# Reading a minibinder interface, mutation by mutation

The starting design is a 69-residue minibinder that rests its first and third helices against 6-carboxy-5,6,7,8-tetrahydropterin synthase. Every structure and binding outcome described here is computed rather than measured.

Target sequence: MLKTSVTKLFTFEAAHQLPDHNGKCARLHGHSYKLEVTVSGPLQNIGSSDGMVIDFADLSKIVNEQIIDQWDHRFLNDILPFRTTAENLAVETFKRLTQADLTVNRIKLWETSKAYVEVTK

Starting design: DEEEEKRQNKVVLRVVKKEFKEAIKKGIKSPALDKLIELFNELVKDPENLDLKLVEEVEKYIKLYLRLR

In silico complex, binder last:
């Protein structure tokens, strides 16, 4: 049985600090994050989404509402109750998008152009 | 590395700038916001070579402003 998934890339910028870190991350700093969201599922066979796992516009609406519009240009420590490591941000992203009824297969969150964390099911 | 640190600091400045715009629209007035605006204006004069003492003061007043707003 073939498995199908789709991935879309999102970006946002945010500032944060990691209190009690022994290093530069204890100071306020920012990142230009890249977020890859992978959703899996069978191809739909009805309506305007026929032949798709999910319409990319619908995927974008959910991810923007749950993540991008909430975190972009924000101080993450001001809006999130946990230590804002890239790992924890990626896990929170997975949880929010799953709660919004996406069948999330994978979250990749790039903290820089060369470094990412990944959460998979 | 130094180039990544510069990029990170520029993101901080953009986030702070958005906070100022929001505060002004809401009519917020506080000594912490006034000081933060003053420090921001000094920092943007040379965003590539940020004065560490000014950065530390910005961090102080950001935290104070966010707690009290």

On the binder's helix 1, Gln8, Val11 and Val12 cover the target's stretch from Leu28 to His31, while Val15 and Val16 reach the target's Phe75. On helix 3, Glu59 pairs with the target's Arg27, and Ile62 and Leu66 also lie against Phe75. Each variant is made from, and compared with, the best design so far, called the reference.

## 1. Position 9

Is binding better with aspartate in place of the binder's Asn9? No, it is predicted to be about the same. Asparagine makes no steady contact, whereas aspartate forms a salt bridge with the target's Arg27. The new charge pair brings no evident benefit, and the starting design remains the reference.

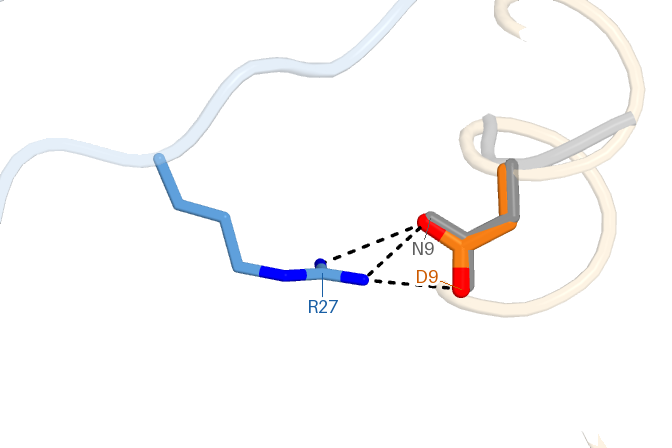
Aspartate in place of Asn9 near the target's Arg27, with the old side chain gray, the new one orange and target residues blue. Each close-up shows one of several predicted models, with close polar atoms joined by dashes; some don't hold up in repeat predictions, and the text doesn't count them.

## 2. Positions 52, 55 and 63

Does binding survive glutamine in place of the binder's Leu52, isoleucine in place of Val55 and glutamine in place of Lys63? Yes, and it is predicted to improve. Position 52 still grazes the target's Arg27, position 55 loses its faint touch there, and position 63 still brushes the target's Gln17. The binder's Glu5 also loses a salt bridge to the target's Lys24.

These contacts do not explain the gain, and no single mutation can be credited. All three carry forward in the new reference.

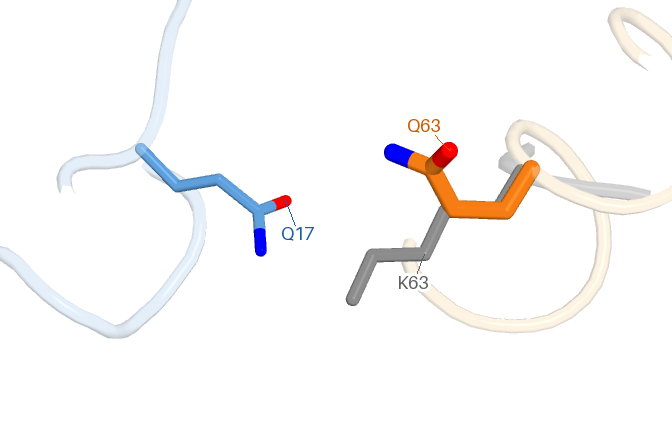
Glutamine in place of Lys63, with the target's Gln17.

## 3. Position 16

Does tyrosine in place of the binder's Val16 deserve priority for synthesis? No, predicted binding falls. Valine only brushes the target's Phe75, while tyrosine lies against the target's Leu28. The binder's Val15 and Ile62 both lose their hold on Phe75, suggesting that the hydroxyl-bearing ring disturbs this nonpolar cluster.

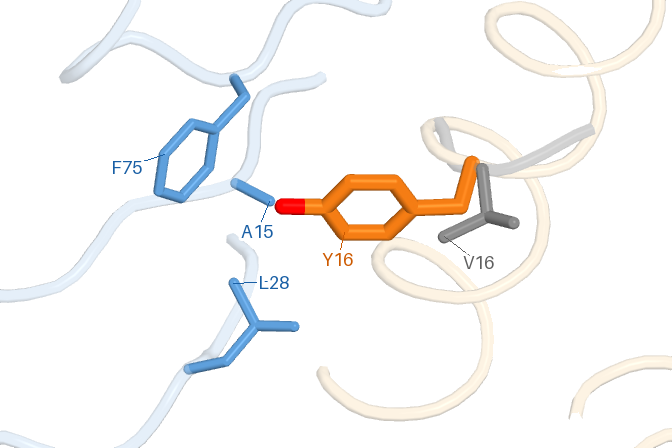
Tyrosine in place of Val16, with the target's Ala15, Leu28 and Phe75.

## 4. Position 12

Where does tryptophan in place of the binder's Val12 land relative to the reference? Below it, in the prediction. Valine fits against the target's Leu28 and His29. Tryptophan keeps Leu28 but trades His29 for the target's Ala15, and the pose shifts.

The binder's Glu19 and Leu36 find new partners, but its Val11, Lys18 and Glu56 each give up a contact. The large ring probably cannot fit without displacing the helix.

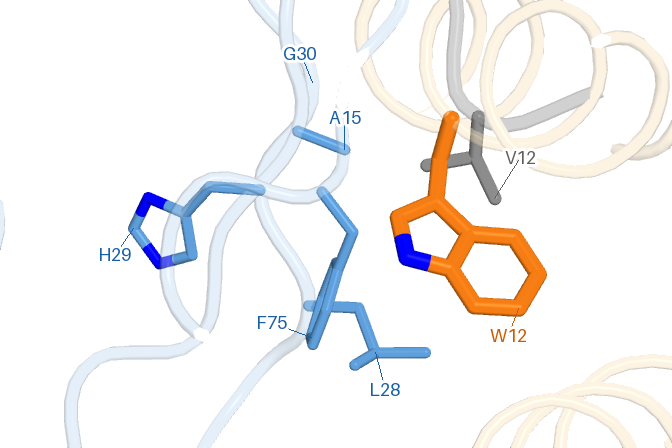
Tryptophan in place of Val12, with the target's Ala15, Leu28, His29, Gly30 and Phe75.

## 5. Position 11

Is binding better with serine in place of the binder's Val11? No, it is predicted to be far worse. Valine nestles against the target's Glu13, Ala14, Gly30 and His31, whereas the serine variant cannot be placed on the target with confidence. A small polar side chain plausibly removes an anchor, though the uncertain structure cannot show how.

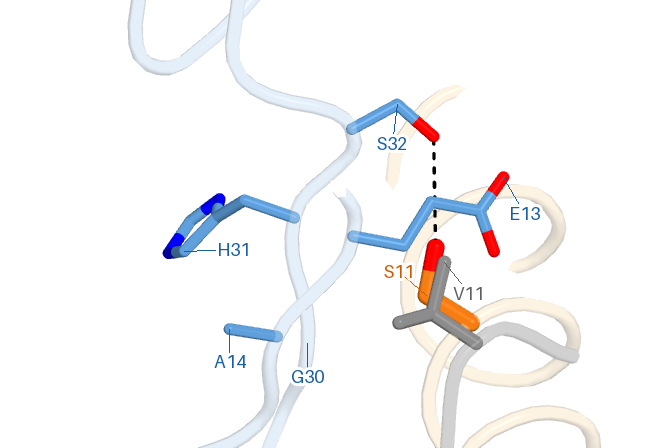
Serine in place of Val11, with the target's Glu13, Ala14, Gly30, His31 and Ser32.

## 6. Position 11

Does binding survive alanine in place of the binder's Val11 intact? No, it weakens sharply in the prediction. Alanine still touches the target's Gly30 and His31 but no longer reaches Glu13 or Ala14. Since alanine is nonpolar, serine's hydroxyl is unlikely to be the whole problem: this site appears to need enough bulk to fill it.

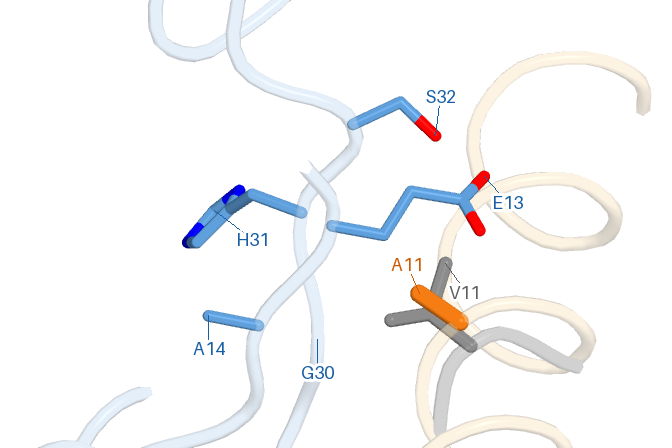
Alanine in place of Val11, with the target's Glu13, Ala14, Gly30, His31 and Ser32.

## 7. Position 18

Should a design with leucine in place of the binder's Lys18 be made first? No, binding is expected to fall. Lysine lies along the target's His73 and hydrogen-bonds to the backbone of the target's Asp72. Leucine keeps the packing but has no side-chain donor, so the missing hydrogen bond is the likely cost.

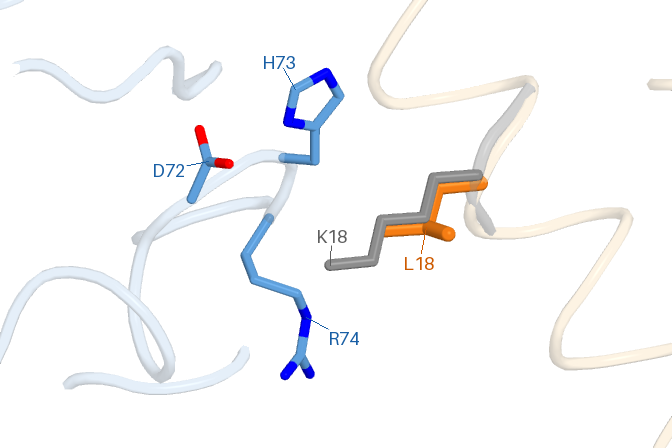
Leucine in place of Lys18, with the target's Asp72, His73 and Arg74.

## 8. Positions 4, 14 and 66

How does a binder with aspartate in place of Glu4, valine in place of Arg14 and tyrosine in place of Leu66 compare with the reference? It is predicted to fall far below. The shorter aspartate loses the target's Thr112. Valine gives up arginine's salt bridge to the target's Glu13 and touches the target's His73. Tyrosine keeps leucine's contact with the target's Asp78 and adds Phe75.

Aspartate and valine also favor helices less than the residues they replace, but the loss cannot be assigned to any one mutation.

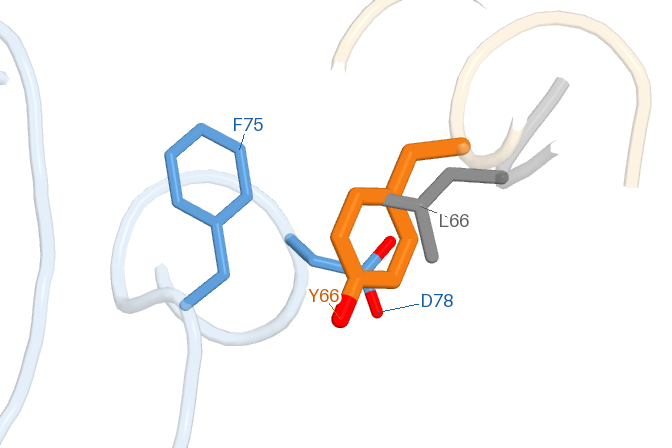
Tyrosine in place of Leu66, with the target's Phe75 and Asp78.

## 9. Positions 11, 14 and 16

Is binding better with tyrosine in place of the binder's Val11, asparagine in place of Arg14 and phenylalanine in place of Val16? No, the prediction is essentially unchanged. Tyrosine keeps most of valine's partners, exchanging the target's Ala14 for Ser32. Asparagine hydrogen-bonds to the target's Glu13 where arginine made a salt bridge, and phenylalanine makes fuller contact with the target's Phe75.

Elsewhere, the binder's Gln8 and Ile62 gain contacts while its Lys18 and Glu56 lose some. Rings at 11 and 16 are tolerated in this combination, though gains and losses may cancel. The reference stays.

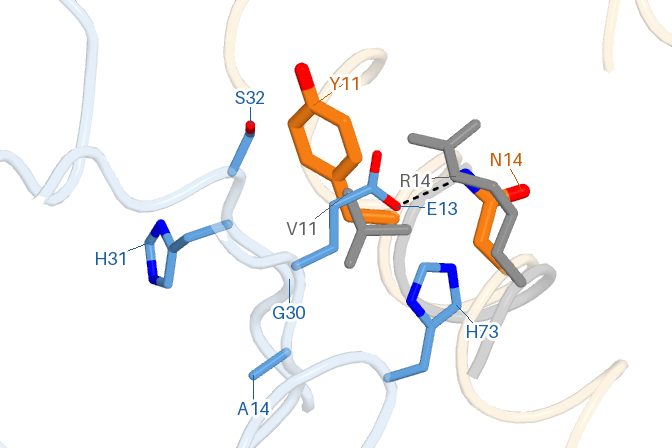
Tyrosine in place of Val11 and asparagine in place of Arg14, with the target's Glu13, Ala14, Gly30, His31, Ser32 and His73.

## 10. Position 52

Does binding survive arginine in place of the binder's Gln52? Yes, it is predicted to stay intact. Glutamine only skims the target's Arg27, and arginine makes no steady contact. The position seems too peripheral for the added positive charge to matter, and glutamine is retained.

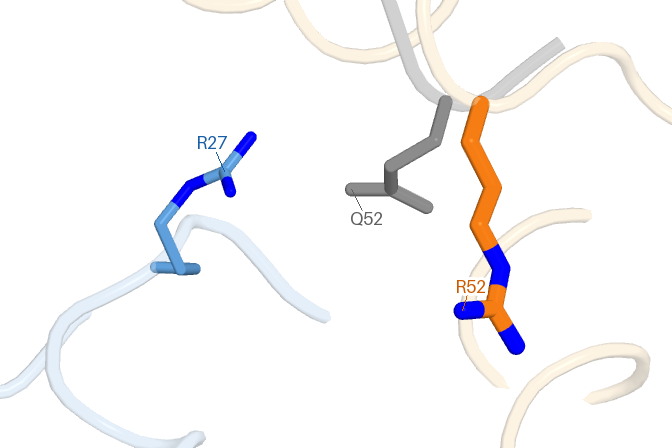
Arginine in place of Gln52, with the target's Arg27.

## 11. Position 69

Is methionine in place of the binder's Arg69 worth prioritizing? No, computed binding falls. This terminal arginine forms a salt bridge with the target's Asp78, although it sits near the like-charged Arg74 of the target. Methionine makes no steady contact.

The binder's Glu19 gains a salt bridge to Arg74, but its Val11, Lys18 and Glu59 each lose an interaction. The attraction to Asp78 apparently outweighs the nearby repulsion.

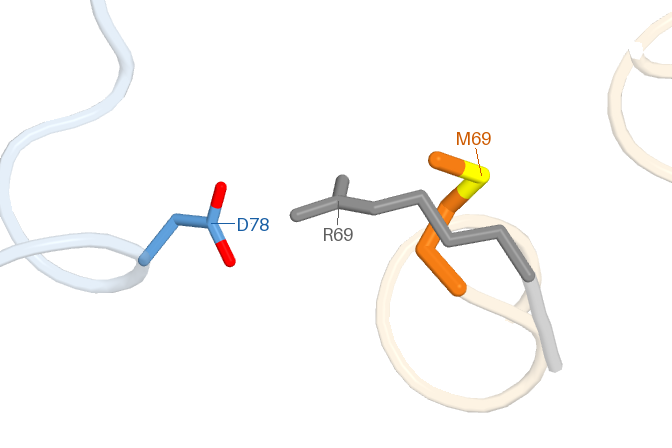
Methionine in place of Arg69, with the target's Asp78.

## 12. Position 56

Where does tyrosine in place of the binder's Glu56 land relative to the reference? Above it in predicted binding, making it the new reference. In the previous one, glutamate both lies against the target's Arg27 and forms a salt bridge with it. Tyrosine keeps only the packing. An aromatic face can attract arginine's flat, charged tip, which may be worth more here than an exposed charge pair.

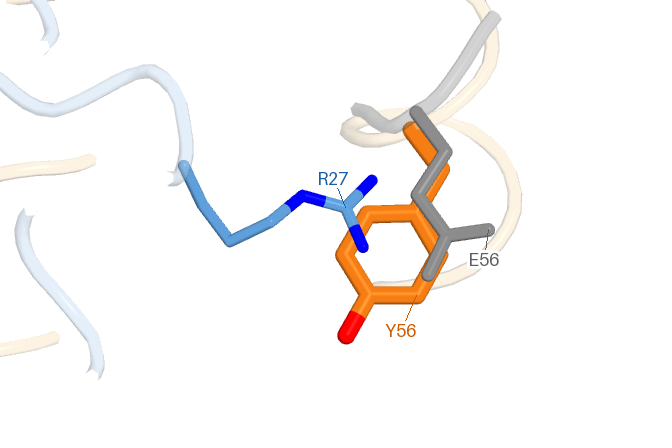
Tyrosine in place of Glu56, with the target's Arg27.

## 13. Position 8

Is binding better with glutamate in place of the binder's Gln8? No, it is modelled as worse. Glutamine rests against the target's His29 and Gly30, and its backbone hydrogen-bonds to that of Gly30. Glutamate keeps only the packing on Gly30, and the binder's Val11, Glu59 and Leu66 also lose contacts. The side chains are similar in shape, so the added charge probably unsettles this close approach.

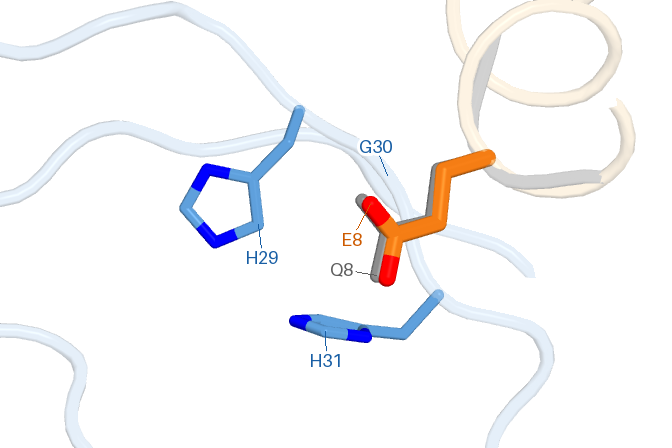
Glutamate in place of Gln8, with the target's His29, Gly30 and His31.

## 14. Position 56

Does binding survive tryptophan in place of the binder's Tyr56? Yes, and it is predicted to improve, so this variant becomes the reference. Both rings lie against the target's Arg27, and no new partner appears. Tryptophan's broader, electron-rich face may suit arginine better, consistent with the progression from glutamate through tyrosine.

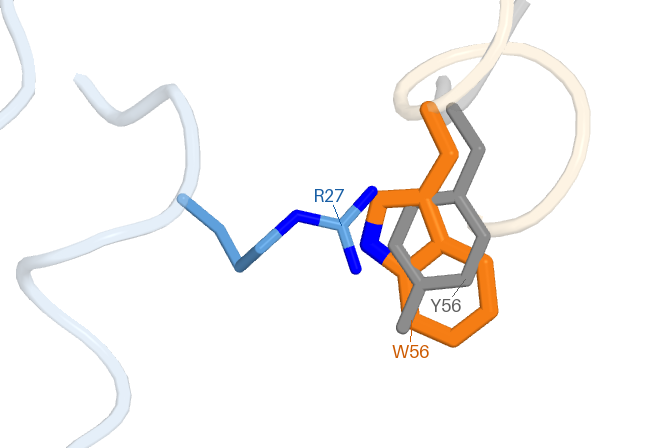
Tryptophan in place of Tyr56, with the target's Arg27.

## 15. Position 16

Should alanine in place of the binder's Val16 move up the queue for synthesis? No, predicted binding drops steeply. In this reference, valine sits firmly against the target's Phe75, which alanine scarcely reaches. The binder's Val11, Lys18 and Leu66 lose contacts too.

Together with the tyrosine and phenylalanine variants, this suggests that the position needs a nonpolar side chain that engages Phe75, and that bulk alone is insufficient.

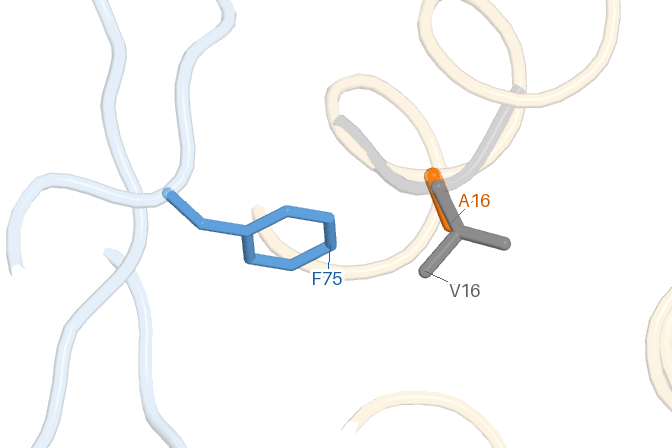
Alanine in place of Val16, with the target's Phe75.

## 16. Position 9

Where does aspartate in place of the binder's Asn9 land against the present reference? Below it, according to the prediction. Aspartate again adds a salt bridge to the target's Arg27, but the binder's Trp56 now loses its packing on that arginine. The binder's Gln8 also loses its backbone hydrogen bond, and its Val11 parts from the target's Ala14.

Aspartate may draw Arg27 away from the tryptophan, which would explain why the same mutation is neutral in the starting design.

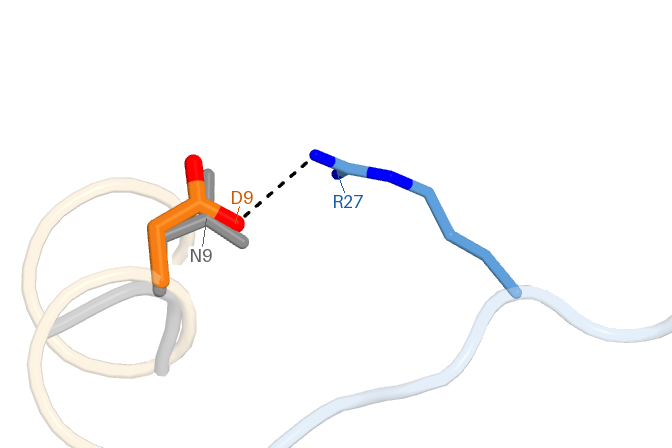
Aspartate in place of Asn9, with the target's Arg27.

## 17. Positions 9, 18 and 48

Is binding better with aspartate in place of the binder's Asn9, histidine in place of Lys18 and aspartate in place of Glu48? No, it is predicted to be worse. Asp9 once more pairs with the target's Arg27. Histidine keeps lysine's packing on the target's His73 but moves the hydrogen bond from the backbone of Asp72 to that of His73. Position 48, in a loop, has no steady contact either way.

The binder's Gln8 loses its backbone hydrogen bond, and its Glu59 loosens from the target's Arg27 and Leu28. Asp9 alone is already unfavorable here, so the other mutations cannot be judged.

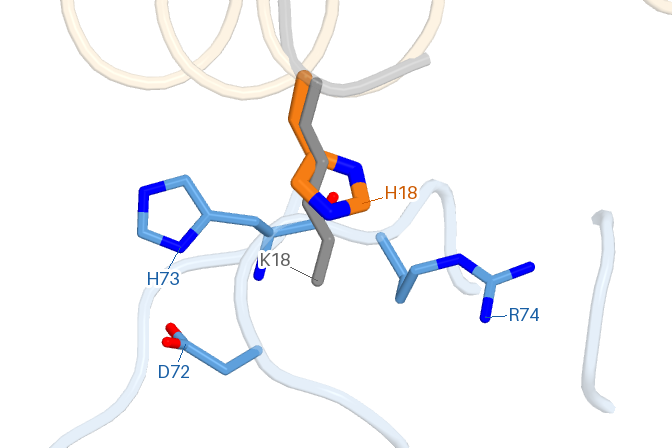
Histidine in place of Lys18, with the target's Asp72, His73 and Arg74.

## 18. Position 14

Does binding survive alanine in place of the binder's Arg14? Yes, it is predicted to hold about level, and the reference stays. Arginine lies against the target's Glu13 and forms a salt bridge with it, while alanine merely grazes the target's His73. That bridge appears dispensable, so its loss alone is unlikely to explain variant 8.

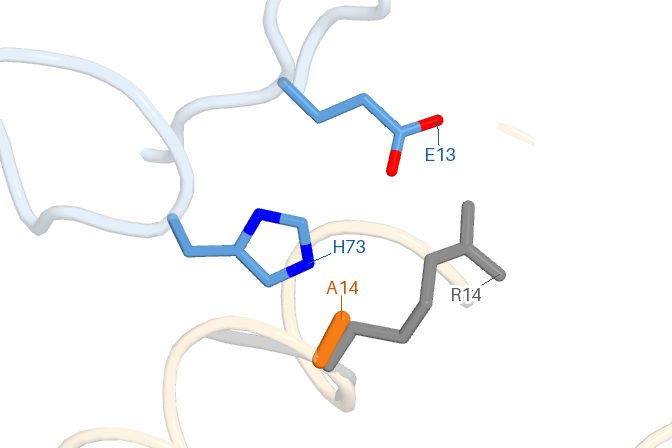
Alanine in place of Arg14, with the target's Glu13 and His73.

## The resulting design

The best design is variant 14, with a confidently modelled interface and predicted binding far better than at the start. It carries glutamine in place of Leu52, isoleucine in place of Val55, tryptophan in place of Glu56 and glutamine in place of Lys63. The binder's Gln63 now hydrogen-bonds to the target's Gln17.

Final design: DEEEEKRQNKVVLRVVKKEFKEAIKKGIKSPALDKLIELFNELVKDPENLDQKLIWEVEKYIQLYLRLR

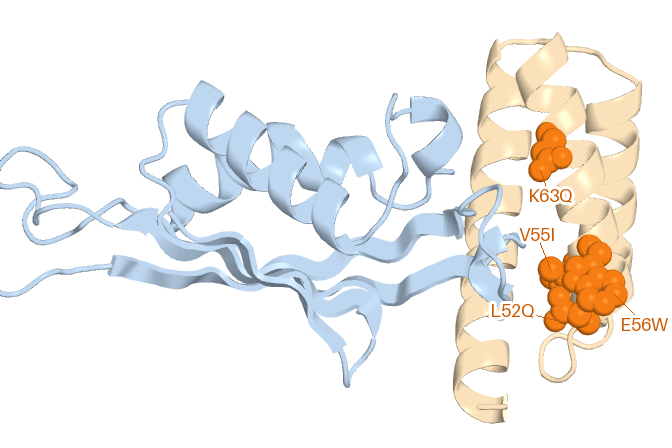
The whole final complex, with the target pale blue, the binder pale orange and side chains that differ from the start as orange spheres.

## What the target wants

The predictions favor a closely fitted nonpolar face on the binder's helix 1. Position 11 needs at least valine's bulk beside the target's Gly30 and His31, position 12 suits compact valine, and position 16 needs to engage the target's Phe75. The binder's Val15, Glu59 and Ile62 also carry the interface, although no variant tests them.

Around this core, the predictions favor neutral glutamine at binder position 8, lysine at 18 for the target's Asp72 backbone, and arginine at 69 for the target's Asp78. The target's Arg27 is best met by an aromatic ring at 56, especially tryptophan. Binder positions 14 and 52 appear more permissive.

The models argue against serine or alanine at binder position 11, tryptophan at 12, alanine or tyrosine at 16, and aspartate at 9 alongside Trp56. On this surface, an extra salt bridge is no guarantee of better predicted binding.